Interviewer: The target is a GH18 domain-containing protein from Bdelloidea, and the site poses a mixed problem: greasy patches sit among charged side chains, beside a strand that can pair with a partner's backbone. How does a 63-residue minibinder satisfy all three? Here are the two chains, each numbered from its first residue.
Target: MRIVCYYANWSLYRLPNTPILYPDAIHPSLCTHIHVAFALINPTTFKIEPSEKHDTHHTDIFGTPLYHRLLKLKQQKSSLKLLIAVGGWTAGSEAFNNILTNSTTRTTFIQRTKDFLHEWDFDGIDLV
Starting binder: QELRELPAEEYDTVEEAAEAVGLAPDDLDLGGARANIPPDRRYLVLYVRENGRVRVFTYPLDQ

Predicted structure:
Amino acid sequence: MRIVCYYANWSLYRLPNTPILYPDAIHPSLCTHIHVAFALINPTTFKIEPSEKHDTHHTDIFGTPLYHRLLKLKQQKSSLKLLIAVGGWTAGSEAFNNILTNSTTRTTFIQRTKDFLHEWDFDGIDLV
Amino acid sequence: QELRELPAEEYDTVEEAAEAVGLAPDDLDLGGARANIPPDRRYLVLYVRENGRVRVFTYPLDQ
Repeated sequence: MRIVCYYANWSLYRLPNTPILYPDAIHPSLCTHIHVAFALINPTTFKIEPSEKHDTHHTDIFGTPLYHRLLKLKQQKSSLKLLIAVGGWTAGSEAFNNILTNSTTRTTFIQRTKDFLHEWDFDGIDLV
Repeated sequence: QELRELPAEEYDTVEEAAEAVGLAPDDLDLGGARANIPPDRRYLVLYVRENGRVRVFTYPLDQ
């Protein structure tokens, strides 16, 4: 059974008088997959890049980096799959199509994807 | 160190592609594309939705 939970990395920006919704509040028994939004693609290098400093760096306001919190959820439930959604290319889906239809650019993009997934232990990416 | 791309496989529907790669049909809920590393970590698999068809590219990973 597939149950997809979504976590937006801007959820750490709290509204006045509301607590920060960390991903730790997700009950991992309720989700088989967590899709995290968003990472970005560098249009020159095709590298996948975190979109917010607090994704990968400790900050006084948010504490432990988001990606580290997500890894801890996987440690609590080993069947949990993490996927990162990639957005922020202003040309939209046409730019992804141009990359993916050419075998040279497709392979370069996949190498960058492999490096990102390995670095942060994501199980996959979605191109949106 | 360049990844080797295996010949692409093409399927007429998302359902056929999912069955071929051992996924439930709704696991390929593709807006456009998805890439993942299956649990054995021997491959990276790219799924691309194009013109109602699904293309699947497979890349063996270094060990």

Designer: On the target, L100, I110 and L117 supply grease, R2, R106 and K114 positive charge, and D121, D123 and D126 negative charge. In the starting design, binder strand 2 pairs its backbone with the target at A33, A35 and I37, while L44, L46 and V48 on strand 3 cover greasy ground. All of this, structures and outcomes alike, comes from a structural model: the effects are plausible, but nobody has confirmed them by measurement.

Interviewer: Take the starting design as the first template, the best design so far. Claim: the I37→L variant and the template bind the target about equally. True or false?

Designer: True, about equally, by prediction. I37 sits on strand 2, where it rests against the target's L117 and its backbone hydrogen-bonds with D123. L37 keeps both contacts, likely because the two side chains are similar in size and greasiness. A35 loses its packing against I125. The template stays as it was.

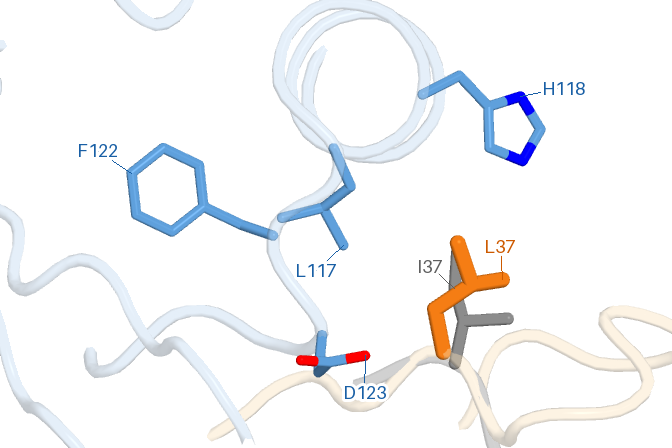
Close-up of I37→L, with the old side chain gray, the new one orange, and target residues L117, H118, F122 and D123 blue. Only one of the repeated predictions is pictured each time, with dashes for its possible hydrogen bonds; only those that persist from model to model count as bonds in the text.

Interviewer: Next, F57→L on that same template. Any binding penalty?

Designer: Yes, a large one is predicted. F57, on strand 4, lies against the target's R106. The model gives no reliable pose for the variant, so its new contacts can't be read. Leucine is still greasy, and its chemistry alone doesn't explain so big a drop. The template is unchanged.

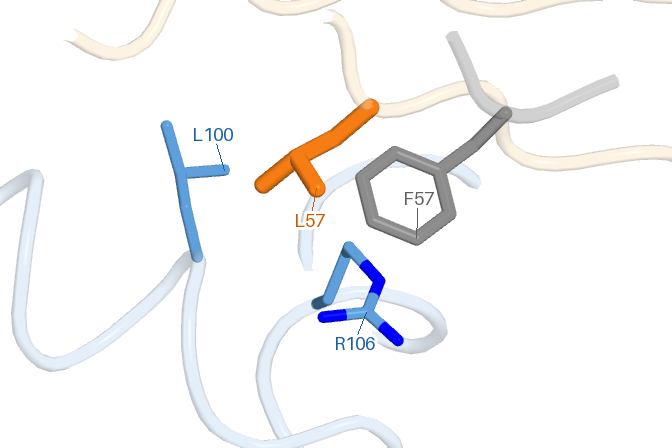
Close-up of F57→L, the variant laid onto the earlier design's pose, with target residues L100 and R106.

Interviewer: Now a pair of loop substitutions, D27→Q with R41→H. Do they give the target a stronger partner than the template?

Designer: No, a weaker one, according to the model. D27 forms a salt bridge with the target's R2, and R41 only grazes D121. The variant's pose is again unreliable. Glutamine has no charge to offer R2, which may contribute, but the two substitutions come together and neither can be blamed alone. The template holds.

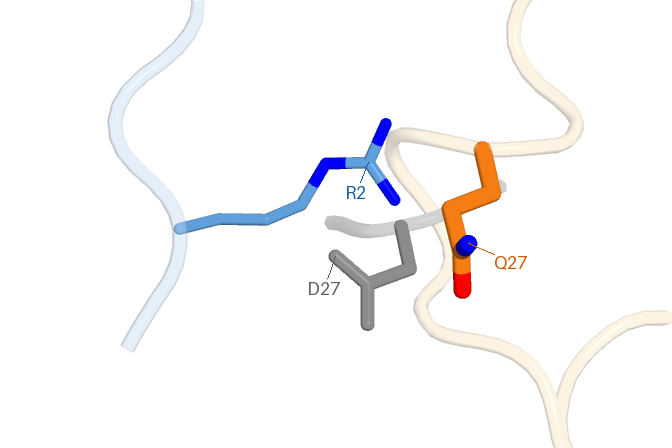
Close-up of D27→Q, with target residue R2.

Interviewer: True or false: G32→N would boost the binder's affinity for the target.

Designer: True, predicted affinity goes up. G32 opens strand 2 and lightly brushes the target's L127; N32 brushes L127 and V128. Meanwhile D27 loses its salt bridge with R2, so that bridge isn't indispensable. The contacts don't really explain the gain. G32→N is carried forward into a new template.

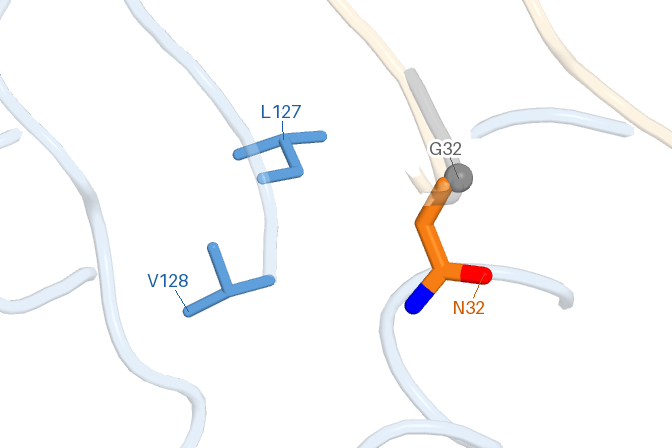
Close-up of G32→N, with target residues L127 and V128.

Interviewer: On that new template, A35→N and F57→E go in together. How would you characterise their impact on the bound state?

Designer: Strongly destabilised, in the model's view. A35, mid-strand 2, pairs backbone to backbone with the target's I125 and packs against it; F57 covers R106. The variant has no dependable pose. Polar asparagine probably suits greasy I125 poorly. Glutamate's charge should attract R106, so the fall isn't obvious there, and the round can't separate the two. The template stays.

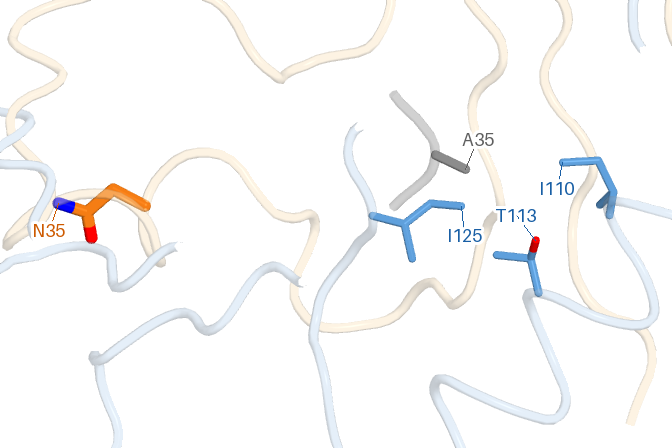
Close-up of A35→N, the variant laid onto the earlier design's pose, with target residues I110, T113 and I125.

Interviewer: Claim: with I37→K and L44→G together, the variant and the template bind about equally. True or false?

Designer: False; the variant is predicted to bind far worse. I37 covers L117, and L44 on strand 3 covers I110 and K114. No trustworthy pose emerges for the variant. Lysine puts a charge where the target offers grease, and glycine has no side chain to cover anything; either could hurt, and neither is isolated. The template is kept.

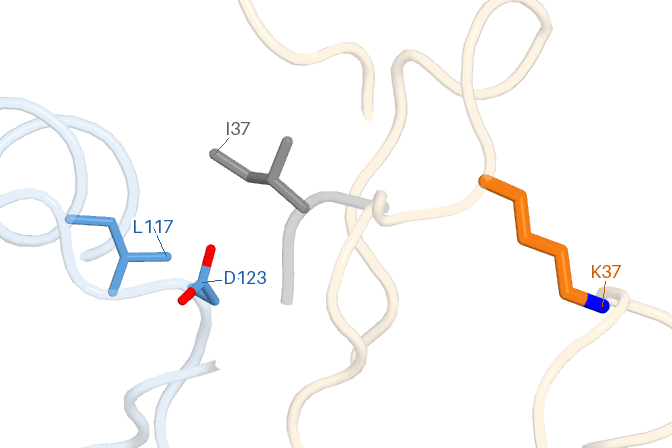
Close-up of I37→K, the variant laid onto the earlier design's pose, with target residues L117 and D123.

Interviewer: Three substitutions next: N36→M, I37→L and L44→I. Any binding penalty?

Designer: None; the model expects a bonus. On strand 2, N36 merely skims D123 and G124, whereas M36 packs against the target's L83, a sensible match of grease with grease. L37 and I44 keep the contacts of the residues they replace. Elsewhere E5 gains a hydrogen bond to S103, R41 a salt bridge with D121, and Y59 packing on T107, while A35 again loses its packing on I125. I37→L was neutral alone on the starting design, but the credit still can't be divided here. All three join the template.

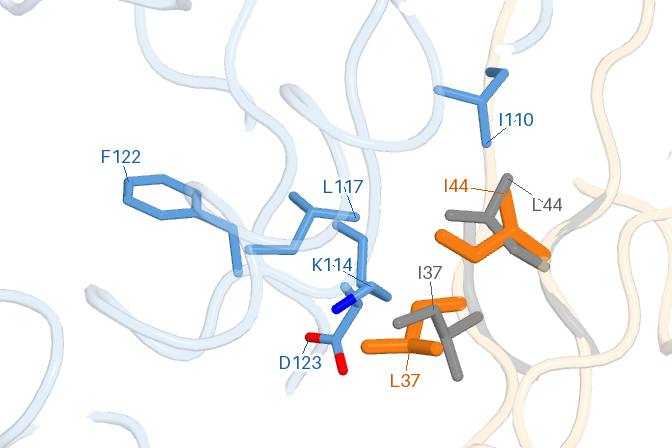
Close-up of I37→L and L44→I, with target residues I110, K114, L117, F122 and D123.

Interviewer: Check this one for me: do L28→Y and L37→D make a stronger partner than the updated template?

Designer: No, a far weaker one, by prediction. L28, in a loop, has no lasting contact with the target, and neither does Y28. D37 keeps the backbone bond with D123 and gains a hydrogen bond to H118, but gives up L117, and M36 leaves L83. A likely reason is that a charged side chain can't replace leucine's greasy cover, though Y28 may also contribute. The template stands.

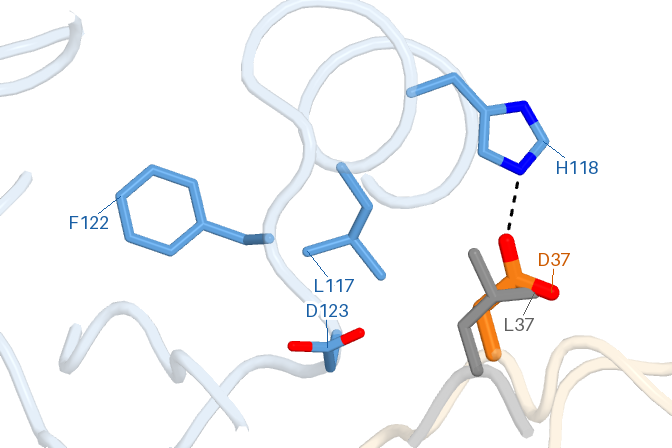
Close-up of L37→D, with target residues L117, H118, F122 and D123.

Interviewer: True or false: L37→F, I44→T and F57→Y, taken together, would boost affinity for the target.

Designer: False; predicted affinity goes down sharply. The binder shifts on the target. F37 loses both L117 and the backbone bond with D123, and T44 loses I110 and K114, while Y57 still lies against R106. M36, R41 and L46 also drop contacts, with L83, D121 and I110 respectively. Phenylalanine's extra bulk and threonine's polarity may both fit poorly, but the round doesn't separate them. The template is unchanged.

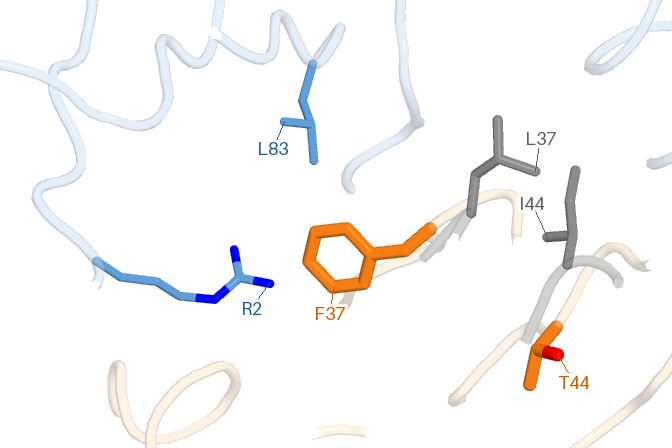
Close-up of L37→F and I44→T, the old binder laid onto the new pose, with target residues R2 and L83.

Interviewer: How would you characterise the impact of Y43→R plus L61→I on the bound state?

Designer: Stabilised, the model predicts. On strand 3, neither Y43 nor R43 has a lasting target contact. In the loop near the end of the chain, I61 covers K114 just as L61 does. Around them, D26's backbone now hydrogen-bonds to R2, and M36 moves from L83 to D123. Those changes don't clearly account for the improvement, and neither substitution is isolated. Both are carried forward.

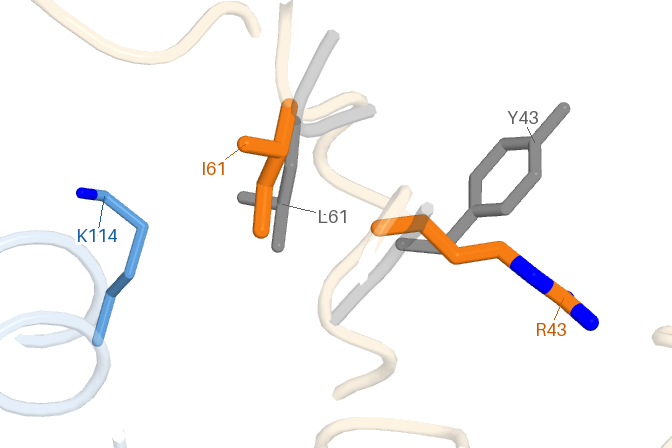
Close-up of L61→I and Y43→R, with target residue K114.

Interviewer: Claim: a D26→W, A33→F and F57→Y variant binds about as well as this template. True or false?

Designer: False; it is predicted to bind worse. W26, in its loop, trades the backbone bond with R2 for packing on R2 and the target's H33. On strand 2, F33 keeps A33's backbone pairing and packing with L127 and adds L100. Y57 stays on R106, and A35 regains I125. So contact grows while predicted binding falls. Perhaps the added bulk carries a cost that the contacts don't show. The template remains.

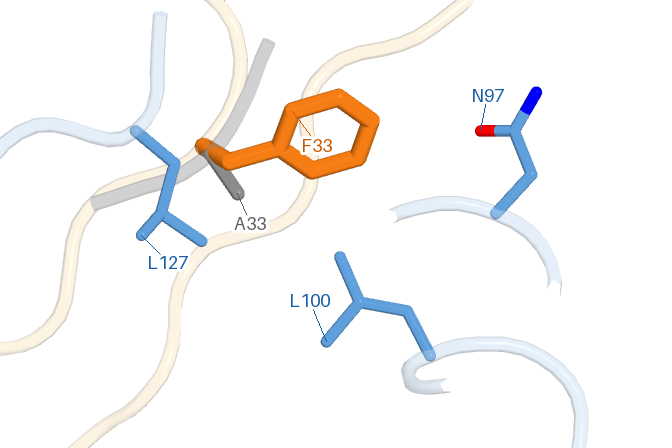
Close-up of A33→F, with target residues N97, L100 and L127.

Interviewer: P25→V, R41→G and V54→I, all at once. Any binding penalty?

Designer: None expected, and no bonus either. P25, in a loop, and V54, on strand 4, lack steady target contacts before and after. R41 does have one, a salt bridge with D121, and glycine has no side chain to keep it. The bridge may therefore add little, unless the other two substitutions offset its loss. The template doesn't change.

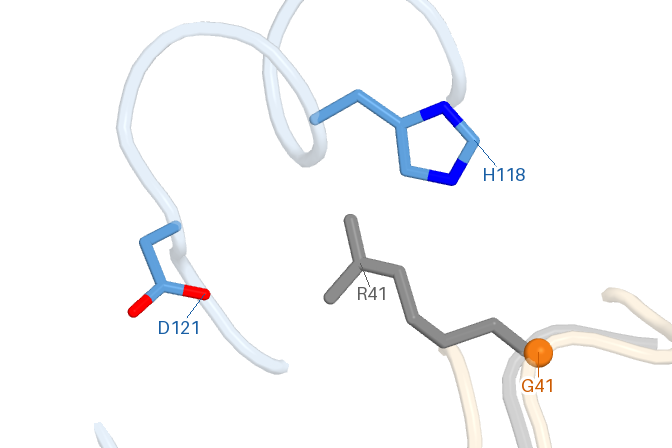
Close-up of R41→G, with target residues H118 and D121.

Interviewer: Does V45→F, on strand 3, give the target a stronger partner than the template?

Designer: No, a weaker one, by the model's reckoning. Neither V45 nor F45 holds any steady contact with the target, so the interface doesn't explain the loss. Its neighbours L46 and I44 do face the target, so residue 45 probably points the other way, where a larger ring could disturb the binder's own packing. The template stays.

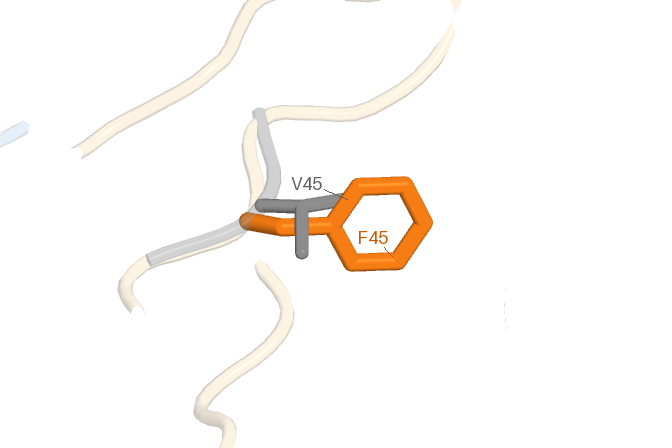
Close-up of V45→F, with no target residue close enough to be drawn.

Interviewer: Back to F57→L, this time on the current template. True or false: it would boost affinity.

Designer: False; predicted affinity stays level. L57 still covers R106, and R55 comes close to that same arginine, bringing like charge together. The same substitution looked very costly on the starting design, so its effect depends on the surrounding sequence, though which change makes the difference is unknown. The template is kept.

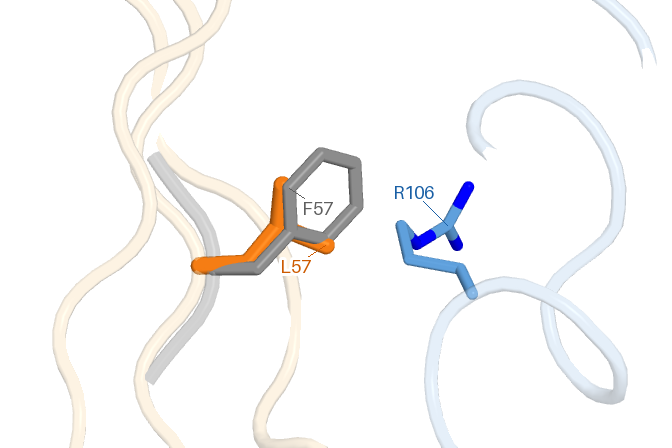
Close-up of F57→L on the later template, with target residue R106.

Interviewer: And E2→R, near the start of the chain: what does it do to the bound state?

Designer: It leaves it essentially unaltered, as modelled. E2 sits in a loop and only grazes the target's Q111; R2 of the binder does the same. Reversing a charge probably matters little where contact is so slight. The template is unchanged.

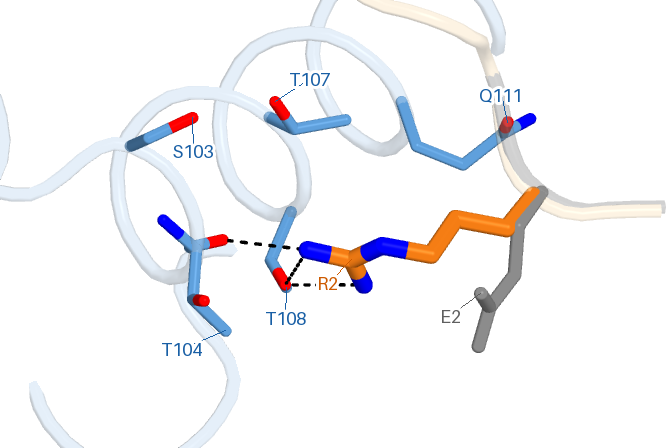
Close-up of E2→R, with target residues S103, T104, T107, T108 and Q111.

Interviewer: Claim: the E5→Q variant and the template bind about equally. True or false?

Designer: False; the variant is predicted to bind worse. E5, in the same loop, forms a salt bridge with R106 and a hydrogen bond to S103. Q5 keeps only a hydrogen bond to R106. E2 gains packing on T107 and Y59 a hydrogen bond to R106, yet these don't make up the difference. Glutamine's lack of negative charge is the likely reason. The template stands.

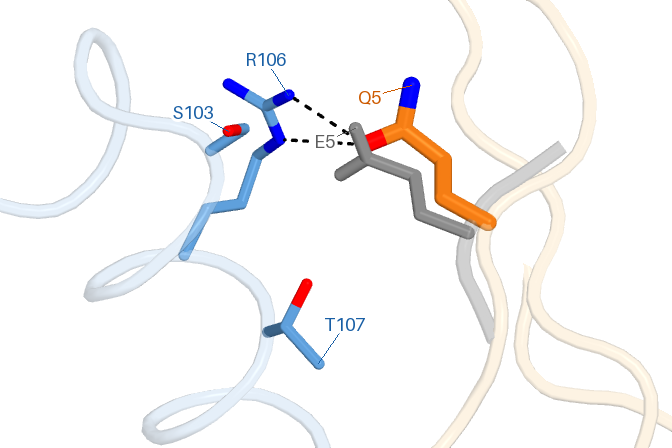
Close-up of E5→Q, with target residues S103, R106 and T107.

Interviewer: So which design ends up best, and how does it compare with the start?

Designer: The template from the Y43→R and L61→I round. It carries G32→N, N36→M, I37→L, Y43→R, L44→I and L61→I, and is predicted to bind far better than the starting design, with a confidently modelled interface.
Final binder: QELRELPAEEYDTVEEAAEAVGLAPDDLDLGNARAMLPPDRRRIVLYVRENGRVRVFTYPIDQ

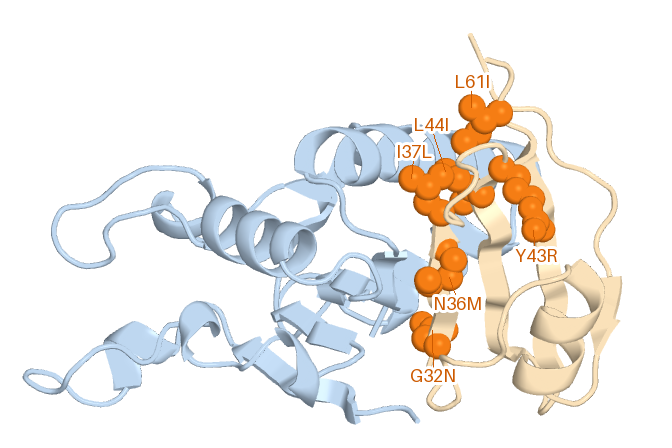
The whole final complex, target pale blue and binder pale orange, with the side chains that differ from the start as orange spheres.

Interviewer: What does this target want from a binder?

Designer: The predictions favor a greasy, mid-sized side chain at 37, against L117: isoleucine and leucine are interchangeable when tested alone, while lysine, aspartate and phenylalanine all appear in combinations that fall badly. Position 44, over I110 and K114, looks similar, with leucine or isoleucine favored and glycine or threonine found only in losing combinations.

Along strand 2, small alanines at 33 and 35 allow backbone pairing with L127 and I125; asparagine at 35 and phenylalanine at 33 both sit in losing sets, so caution is sensible, not proof. Asparagine at 32 helps on its own, for reasons the contacts don't show. Methionine at 36 belongs to a winning set.

The clearest charge lesson is at 5: keep glutamate facing R106 and S103. By contrast, the salt bridges from D27 to R2 and R41 to D121 seem less essential, since designs without them can hold level or improve. At 57, phenylalanine over R106 is the safe choice; leucine is tolerated only in the later template.

Finally, avoid judging by contact alone. Valine is favored at 45 although it never touches the target, and adding bulk at 26 and 33 brings more contact but weaker predicted binding.